# A nanobody against a bacterial surface-adhesin protein E-like domain

The nanobody covered a largely hydrophobic patch of strands, along with neighboring loops, on a bacterial surface-adhesin protein E-like domain-containing protein. All structures and outcomes here were computed, and none was measured.

Target sequence: MRQFLAIGILAFPFCAMANWSEYAVQPNGDVHFFDSSRIERQGNVVTVWTRVRYKTSIMAASSYQSRVRINCVDKSEAIVQSTFFSDREWEKPAMATNKNAKPAVPVQDKSPSARLMNLVCGL

Starting nanobody: EVQLVESGGGLVQTGDSLRLSCAASGSTLGIEMMAWFRQAPGKQRELVARVLFDGKTYYADFAKVRFTISRDTAKQTVYLQMSSLRPEDTAVYYCAVFINIQMYWGQGTQVTVSS

Here is the predicted structure of the unmutated complex.
Amino acid sequence: MRQFLAIGILAFPFCAMANWSEYAVQPNGDVHFFDSSRIERQGNVVTVWTRVRYKTSIMAASSYQSRVRINCVDKSEAIVQSTFFSDREWEKPAMATNKNAKPAVPVQDKSPSARLMNLVCGL
Amino acid sequence: EVQLVESGGGLVQTGDSLRLSCAASGSTLGIEMMAWFRQAPGKQRELVARVLFDGKTYYADFAKVRFTISRDTAKQTVYLQMSSLRPEDTAVYYCAVFINIQMYWGQGTQVTVSS
Repeated sequence: MRQFLAIGILAFPFCAMANWSEYAVQPNGDVHFFDSSRIERQGNVVTVWTRVRYKTSIMAASSYQSRVRINCVDKSEAIVQSTFFSDREWEKPAMATNKNAKPAVPVQDKSPSARLMNLVCGL
Repeated sequence: EVQLVESGGGLVQTGDSLRLSCAASGSTLGIEMMAWFRQAPGKQRELVARVLFDGKTYYADFAKVRFTISRDTAKQTVYLQMSSLRPEDTAVYYCAVFINIQMYWGQGTQVTVSS
């Protein structure tokens, strides 16, 4: 009797699961998250994925996802990728993704960006 | 320092057409979305139409047939072509832009459609 052993164990790369942690709720009811499983650090620069769930849609967008680069020394942030969604839960197909990095701007005091900077730059 | 200047409003008759314009200035950052909103007396401000940085459009149901939004990226200007105007289109029309996660609003232009 011949055993048929076709062992093709396809080892797919293990992808880290996203871990969306809430870090701010604005007075207008918008809720901000970051992915604590995907924090990239290079010197004084931290790059992280963020999300916003809008309480009230903004120009027919109900949620937003971005890749943000934060300079922990000069306290600036740059959006390097942004994606708009028509639903509140990032489940529908993206409305649009902008991959053009924006120039850095100073992080404003008492903003959601300031809270995020304090969290990720302390690491 | 972002400024929005609307123009093109006025008094017209039922069935007429109008073209609204809004020029944005004062930012070197890219404008991700440009939109028209309207507010009729005693009503909440409502989205009419918006256009994304890549040219994709969205229209409220009342606007889908009769209104066309477009943008001129070189001029940082958004337009609303309104056709077959009705008395219920009477409102203040506001331009709005979304830049770097922040909304900016124009001061509005009055559109009045008489019977």

Numbering is sequential along each chain and follows no antibody scheme. Edits always refer to the binder, and each design was made from, and compared with, the current lead.

## 1. R50→L + I101→V

This design was a far poorer predicted binder than the start. In CDR2, R50 had lain against target M59 and hydrogen-bonded to its backbone. Leucine kept the contact but could not make the bond, and framework L47 lost M59. In CDR3, valine still met target Y64, making the missing bond the likelier cause.

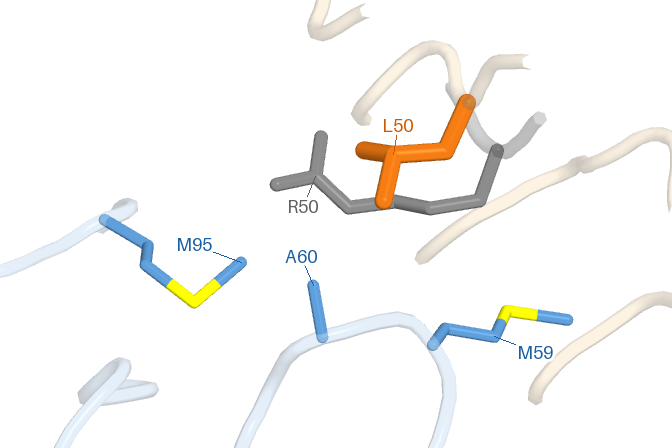
R50→L near target M59, A60 and M95, with the old side chain gray, the new one orange and target residues blue. Each close-up shows one of several predicted models, with close polar atoms joined by dashes; only those that persist from model to model count as bonds in the text.

## 2. F53→V + F98→V

Predicted binding was sharply reduced. F53 in CDR2 had spanned target A96, T97 and N98, while valine reached only N98. F98 in CDR3 had covered target I58, M59 and F84, while valine kept only M59. Both replacements were probably too small for these broad surfaces.

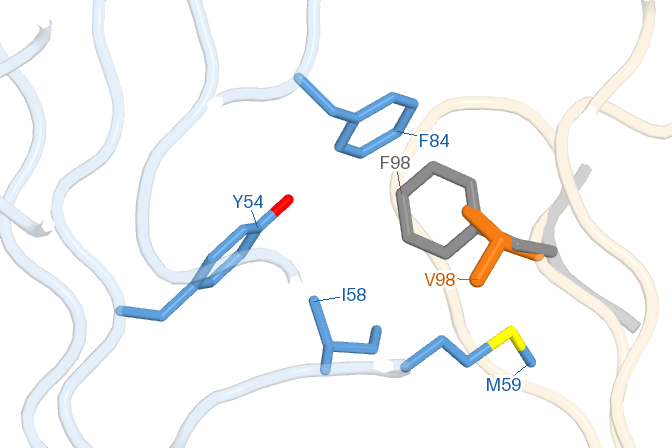
F98→V beside target Y54, I58, M59 and F84.

## 3. A35→V + Y58→M

The pair was computed to be strongly unfavorable. Position 35 in CDR1 still touched target M59, and position 58 in CDR2 still touched target A60. However, binder R50 lost its packing against M59, and binder K56 lost its hydrogen bond to the target M95 backbone. Either edit may have disturbed these neighbors.

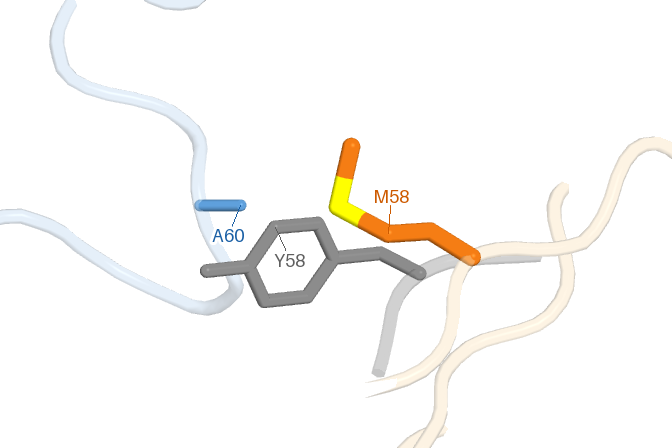
Y58→M next to target A60.

## 4. M34→F + F53→M

The predicted effect was strongly negative. M34 in CDR1 had only grazed target M59, whereas F53 had covered target A96 through N98. The new complex could not be modelled reliably, so no contacts explained the loss.

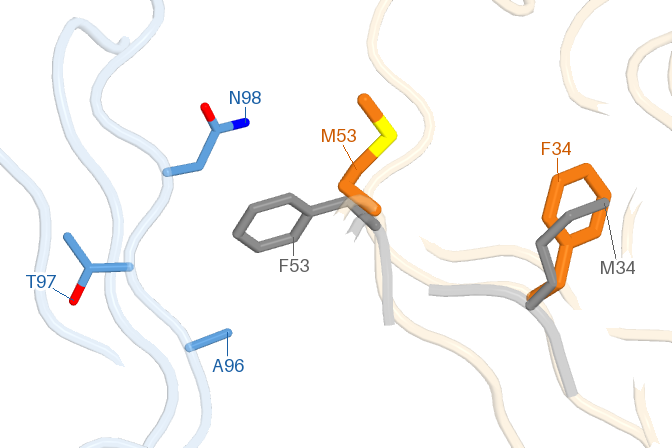
F53→M + M34→F, shown with target A96, T97 and N98.

## 5. R50→F + L52→V

These CDR2 edits were expected to reduce affinity greatly. F50 touched target M59, A60 and M95 but lacked arginine's backbone hydrogen bond. Position 52 shifted from target M95 to A96, and binder Y58 lost target A60. Wider hydrophobic contact at position 50 apparently could not offset these changes.

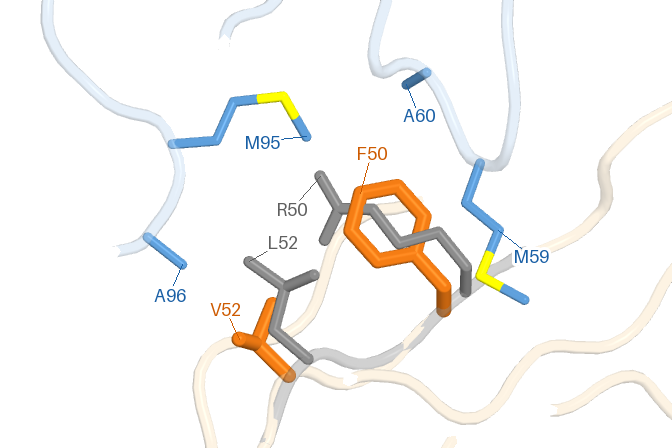
R50→F + L52→V among target M59, A60, M95 and A96.

## 6. K56→V + M103→V

Predicted binding was essentially unchanged, and the start remained the current lead. V56 gave up the hydrogen bond to the target M95 backbone and made no lasting contact. In CDR3, V103 kept target M59 but lost I58. Neither lost interaction seemed essential.

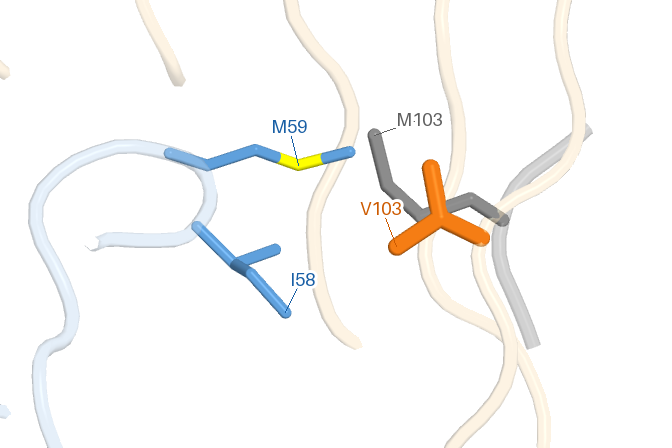
M103→V beside target I58 and M59.

## 7. D54→N

The predicted effect was about neutral, and the edit was not kept. Both residues at this CDR2 position merely brushed target A96, suggesting that the negative charge mattered little there.

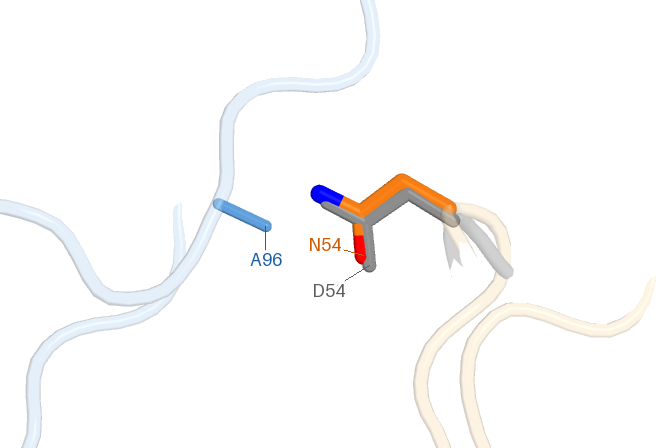
D54→N near target A96.

## 8. L52→F + M103→Q

This design was a better predicted binder and became the current lead. L52 had touched only target M95, but the phenyl ring also reached F84 and A96, and binder E32 gained contact with target N98. Q103 kept target M59 and lost I58, as valine had. Fuller coverage of the hydrophobic strands by F52 was the likelier source of the gain, though it was not tested alone.

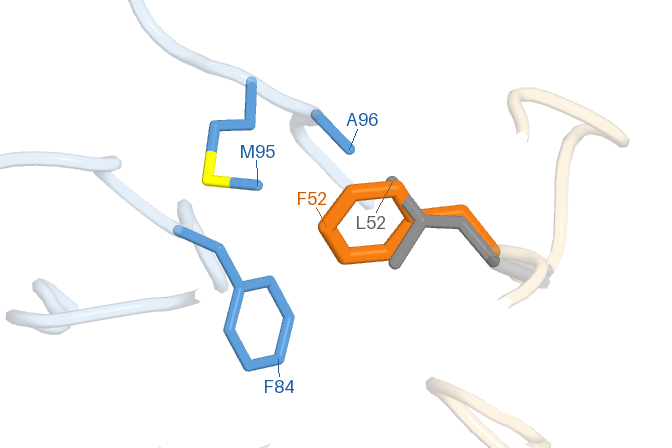
L52→F against target F84, M95 and A96.

## 9. F98→Y

The edit was computed to be favorable and was carried into the current lead. The ring stayed against target I58, M59 and F84, while the new hydroxyl hydrogen-bonded to target Y54. Binder I101 also gained target I79. Tyrosine probably helped by adding a polar bond without sacrificing packing.

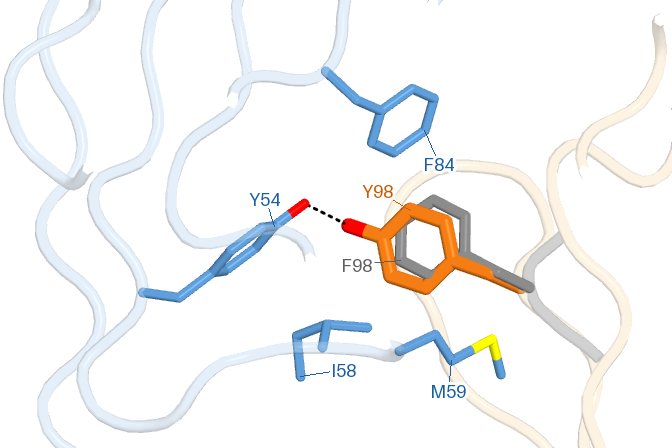
F98→Y with target Y54, I58, M59 and F84.

## 10. F53→L

Predicted binding was reduced. Where phenylalanine had covered target A96, T97 and N98, leucine only skimmed N98. Binder L29 also lost target V105, and binder E32 lost a hydrogen bond it had formed with N98. Hydrophobicity alone seemed insufficient without the ring's flat face.

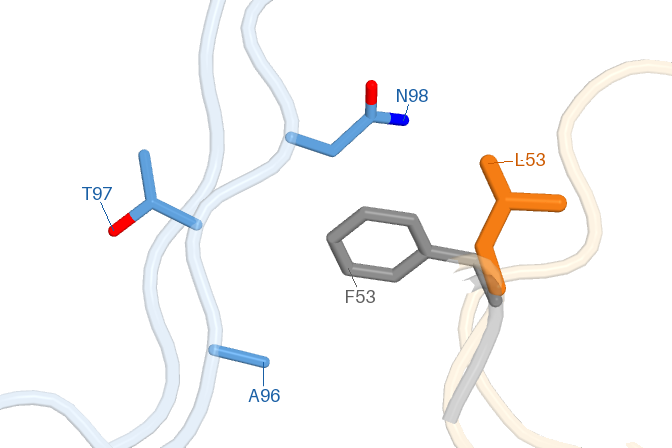
F53→L beside target A96, T97 and N98.

## 11. F53→M + Y98→H

The result was a much poorer predicted binder. The edits replaced the ring on target A96 through N98 and the tyrosine bonded to target Y54. No dependable binding arrangement emerged, so neither edit could be singled out.

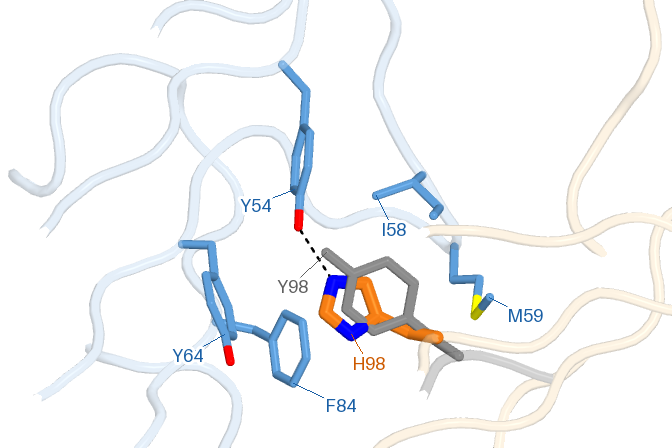
Y98→H, shown with target Y54, I58, M59, Y64 and F84.

## 12. E32→L + V97→F

A large reduction in affinity was expected. E32 in CDR1 had formed a salt bridge with target K102 and hydrogen bonds with target S82 and N98. Leucine still touched S82, F84 and N98 but could make none of those polar interactions, which probably explained the loss. Position 97 in CDR3 stayed marginal to target M59. Binder K56 regained its bond to the target M95 backbone, while L29 lost target V105.

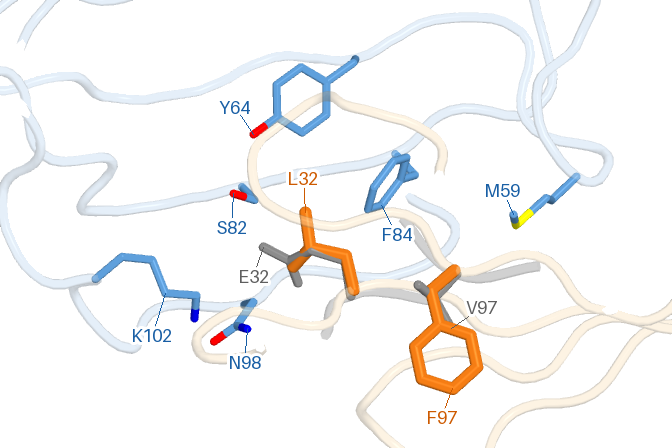
E32→L + V97→F with target M59, S82, F84, N98 and K102.

## 13. R50→W

This single edit was computed to be highly unfavorable. Tryptophan left target M59 and its backbone for M95 and A96. Binder F52 gained target T97 and N98, but CDR1 loosened: L29 lost target P103, G30 lost its backbone hydrogen bond to target K102, and E32 lost its packing there. Like leucine and phenylalanine, tryptophan failed to bond to the M59 backbone, suggesting that arginine anchored the interface.

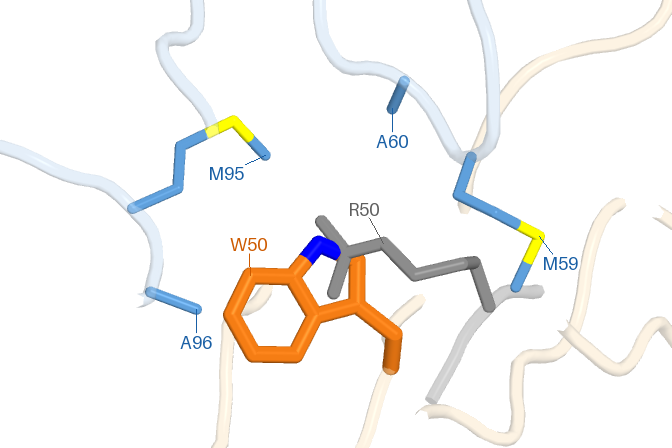
R50→W among target M59, A60, M95 and A96.

## 14. G30→L + F53→T

Predicted binding fell steeply. In CDR1, L30 lost glycine's backbone hydrogen bond to target K102 and only grazed K102 and N98. T53 came away from the target strand, and binder E32 lost its bond to N98. Given the leucine result at position 53, losing the ring probably contributed.

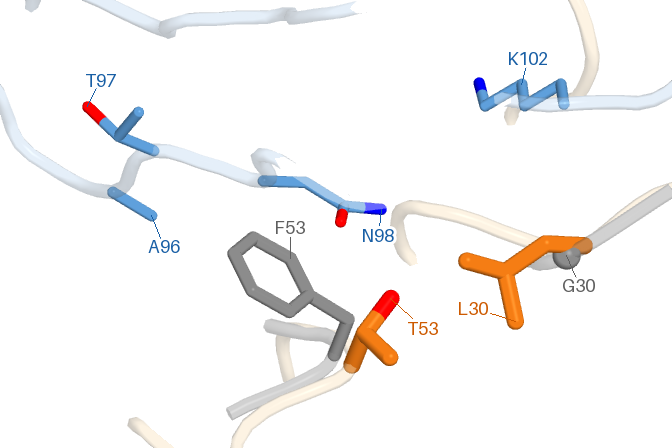
F53→T + G30→L near target A96, T97, N98 and K102.

## 15. I101→P

The predicted effect was negative. Isoleucine had rested against target Y64 and I79, and proline held neither. Binder N100 gained packing and a hydrogen bond with Y64, but E32 lost its bond to target S82 and its packing with K102, and L29 lost target V105. Proline's constrained backbone may have reshaped CDR3.

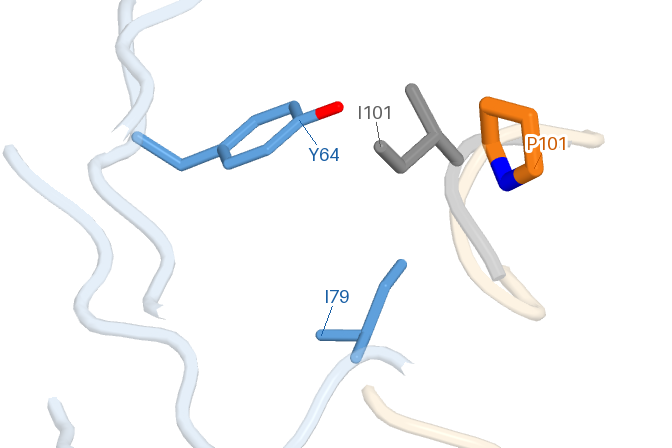
I101→P beside target Y64 and I79.

## 16. F53→Y + Y98→L

This design was a far poorer predicted binder. Y53 gained a hydrogen bond to the target T97 backbone but lost A96. L98 retained target I58, M59 and F84 without the bond to Y54, and binder I101 lost target I79. The new bond evidently did not compensate, though the cost of each edit was unresolved.

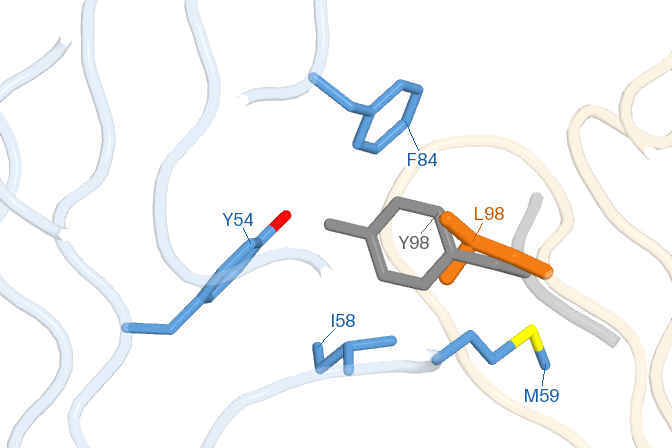
Y98→L with target Y54, I58, M59 and F84.

## 17. L29→Y + V97→Y

Predicted binding stayed about level, and the current lead was retained. In CDR1, Y29 kept target P103 but lost V105, and binder G30 lost its bond to target K102. Y97, like valine, scarcely reached target M59. This edge of the interface appeared tolerant, and bulk at position 97 was not necessarily harmful.

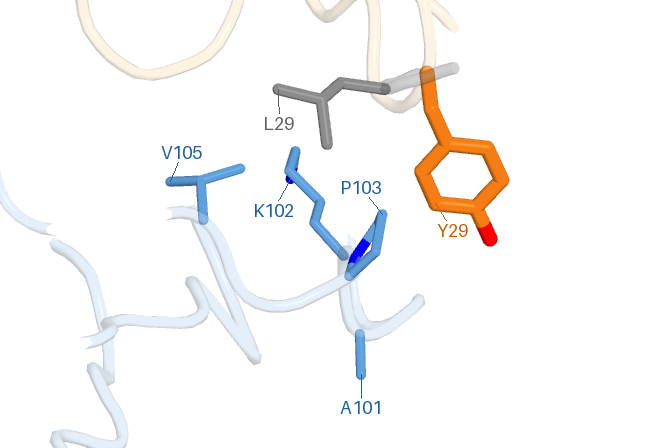
L29→Y near target A101, K102, P103 and V105.

## 18. L29→I + F52→L

These edits were expected to reduce affinity. I29 kept only target P103, as tyrosine had without evident cost. L52 touched target A94 and M95 but lost F84 and A96, and binder F53 also lost A96. New contacts elsewhere, including a hydrogen bond from binder E32 to target Y64, did not compensate. This supported the inference that the ring at position 52 mattered.

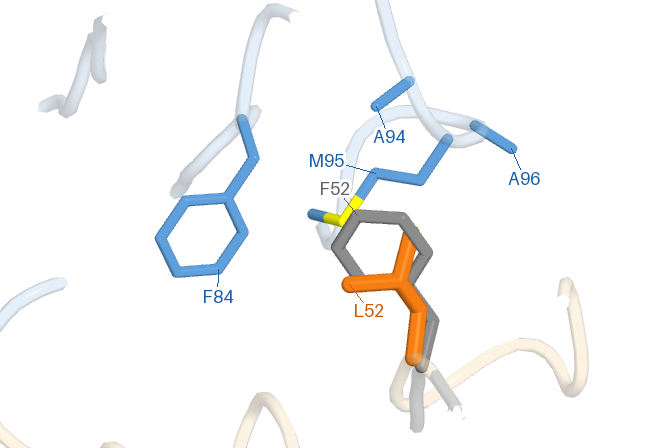
F52→L among target F84, A94, M95 and A96.

## 19. E32→D + I99→L

Predicted binding was improved, and both edits entered the current lead. The shorter aspartate lost the bond to target S82 but kept the K102 salt bridge, the N98 hydrogen bond and contact with F84. In CDR3, I99 had made no stable contact, whereas L99 lay against target K102. Binder Q103 gained target I58, and L29 lost target V105. Pairing lysine's charge while covering its hydrocarbon stem may have helped, but neither edit was isolated.

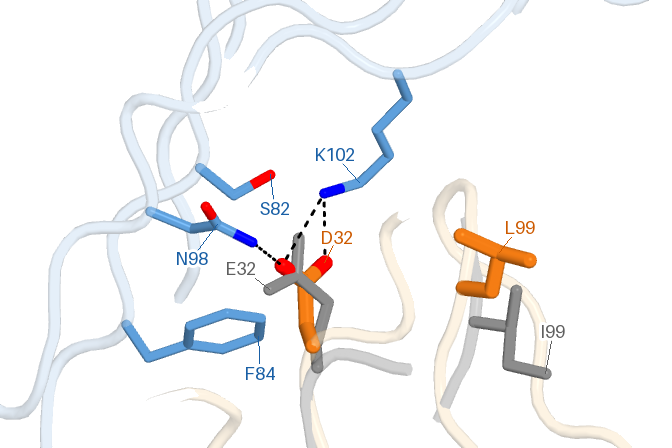
E32→D + I99→L with target S82, F84, N98 and K102.

## The resulting nanobody

Design 19 was the best overall, carrying E32→D + L52→F + F98→Y + I99→L + M103→Q. It was a far better predicted binder than the start, with a confidently modelled interface.

Final sequence: EVQLVESGGGLVQTGDSLRLSCAASGSTLGIDMMAWFRQAPGKQRELVARVFFDGKTYYADFAKVRFTISRDTAKQTVYLQMSSLRPEDTAVYYCAVYLNIQQYWGQGTQVTVSS

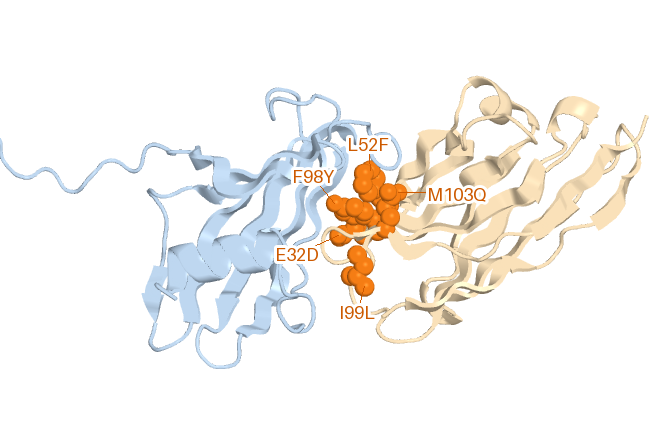
The whole final complex, with the target pale blue, the binder pale orange and side chains that differ from the start as orange spheres.

## What this target wants

The predictions favored enclosing target M59 with binder M33, A35, F37, L47 and Y98, while R50 bonded to its backbone. They favored phenylalanine at binder position 52 over target F84, M95 and A96, and at 53 along target A96 through N98. Tyrosine at 98 combined hydrophobic coverage with a bond to target Y54. Target K102 was best served by an acidic residue at binder position 32, with leucine at 99 alongside, while isoleucine at 101 suited target Y64 and I79.

Binder positions 29, 54, 56, 97 and 103 appeared more forgiving. The predictions argued against hydrophobic replacements for R50 or the acid at 32, smaller side chains at 52, 53 or 98, and proline at 101. Much of this evidence came from paired edits; only the preferences at 50, 53, 98 and 101 had support from single edits.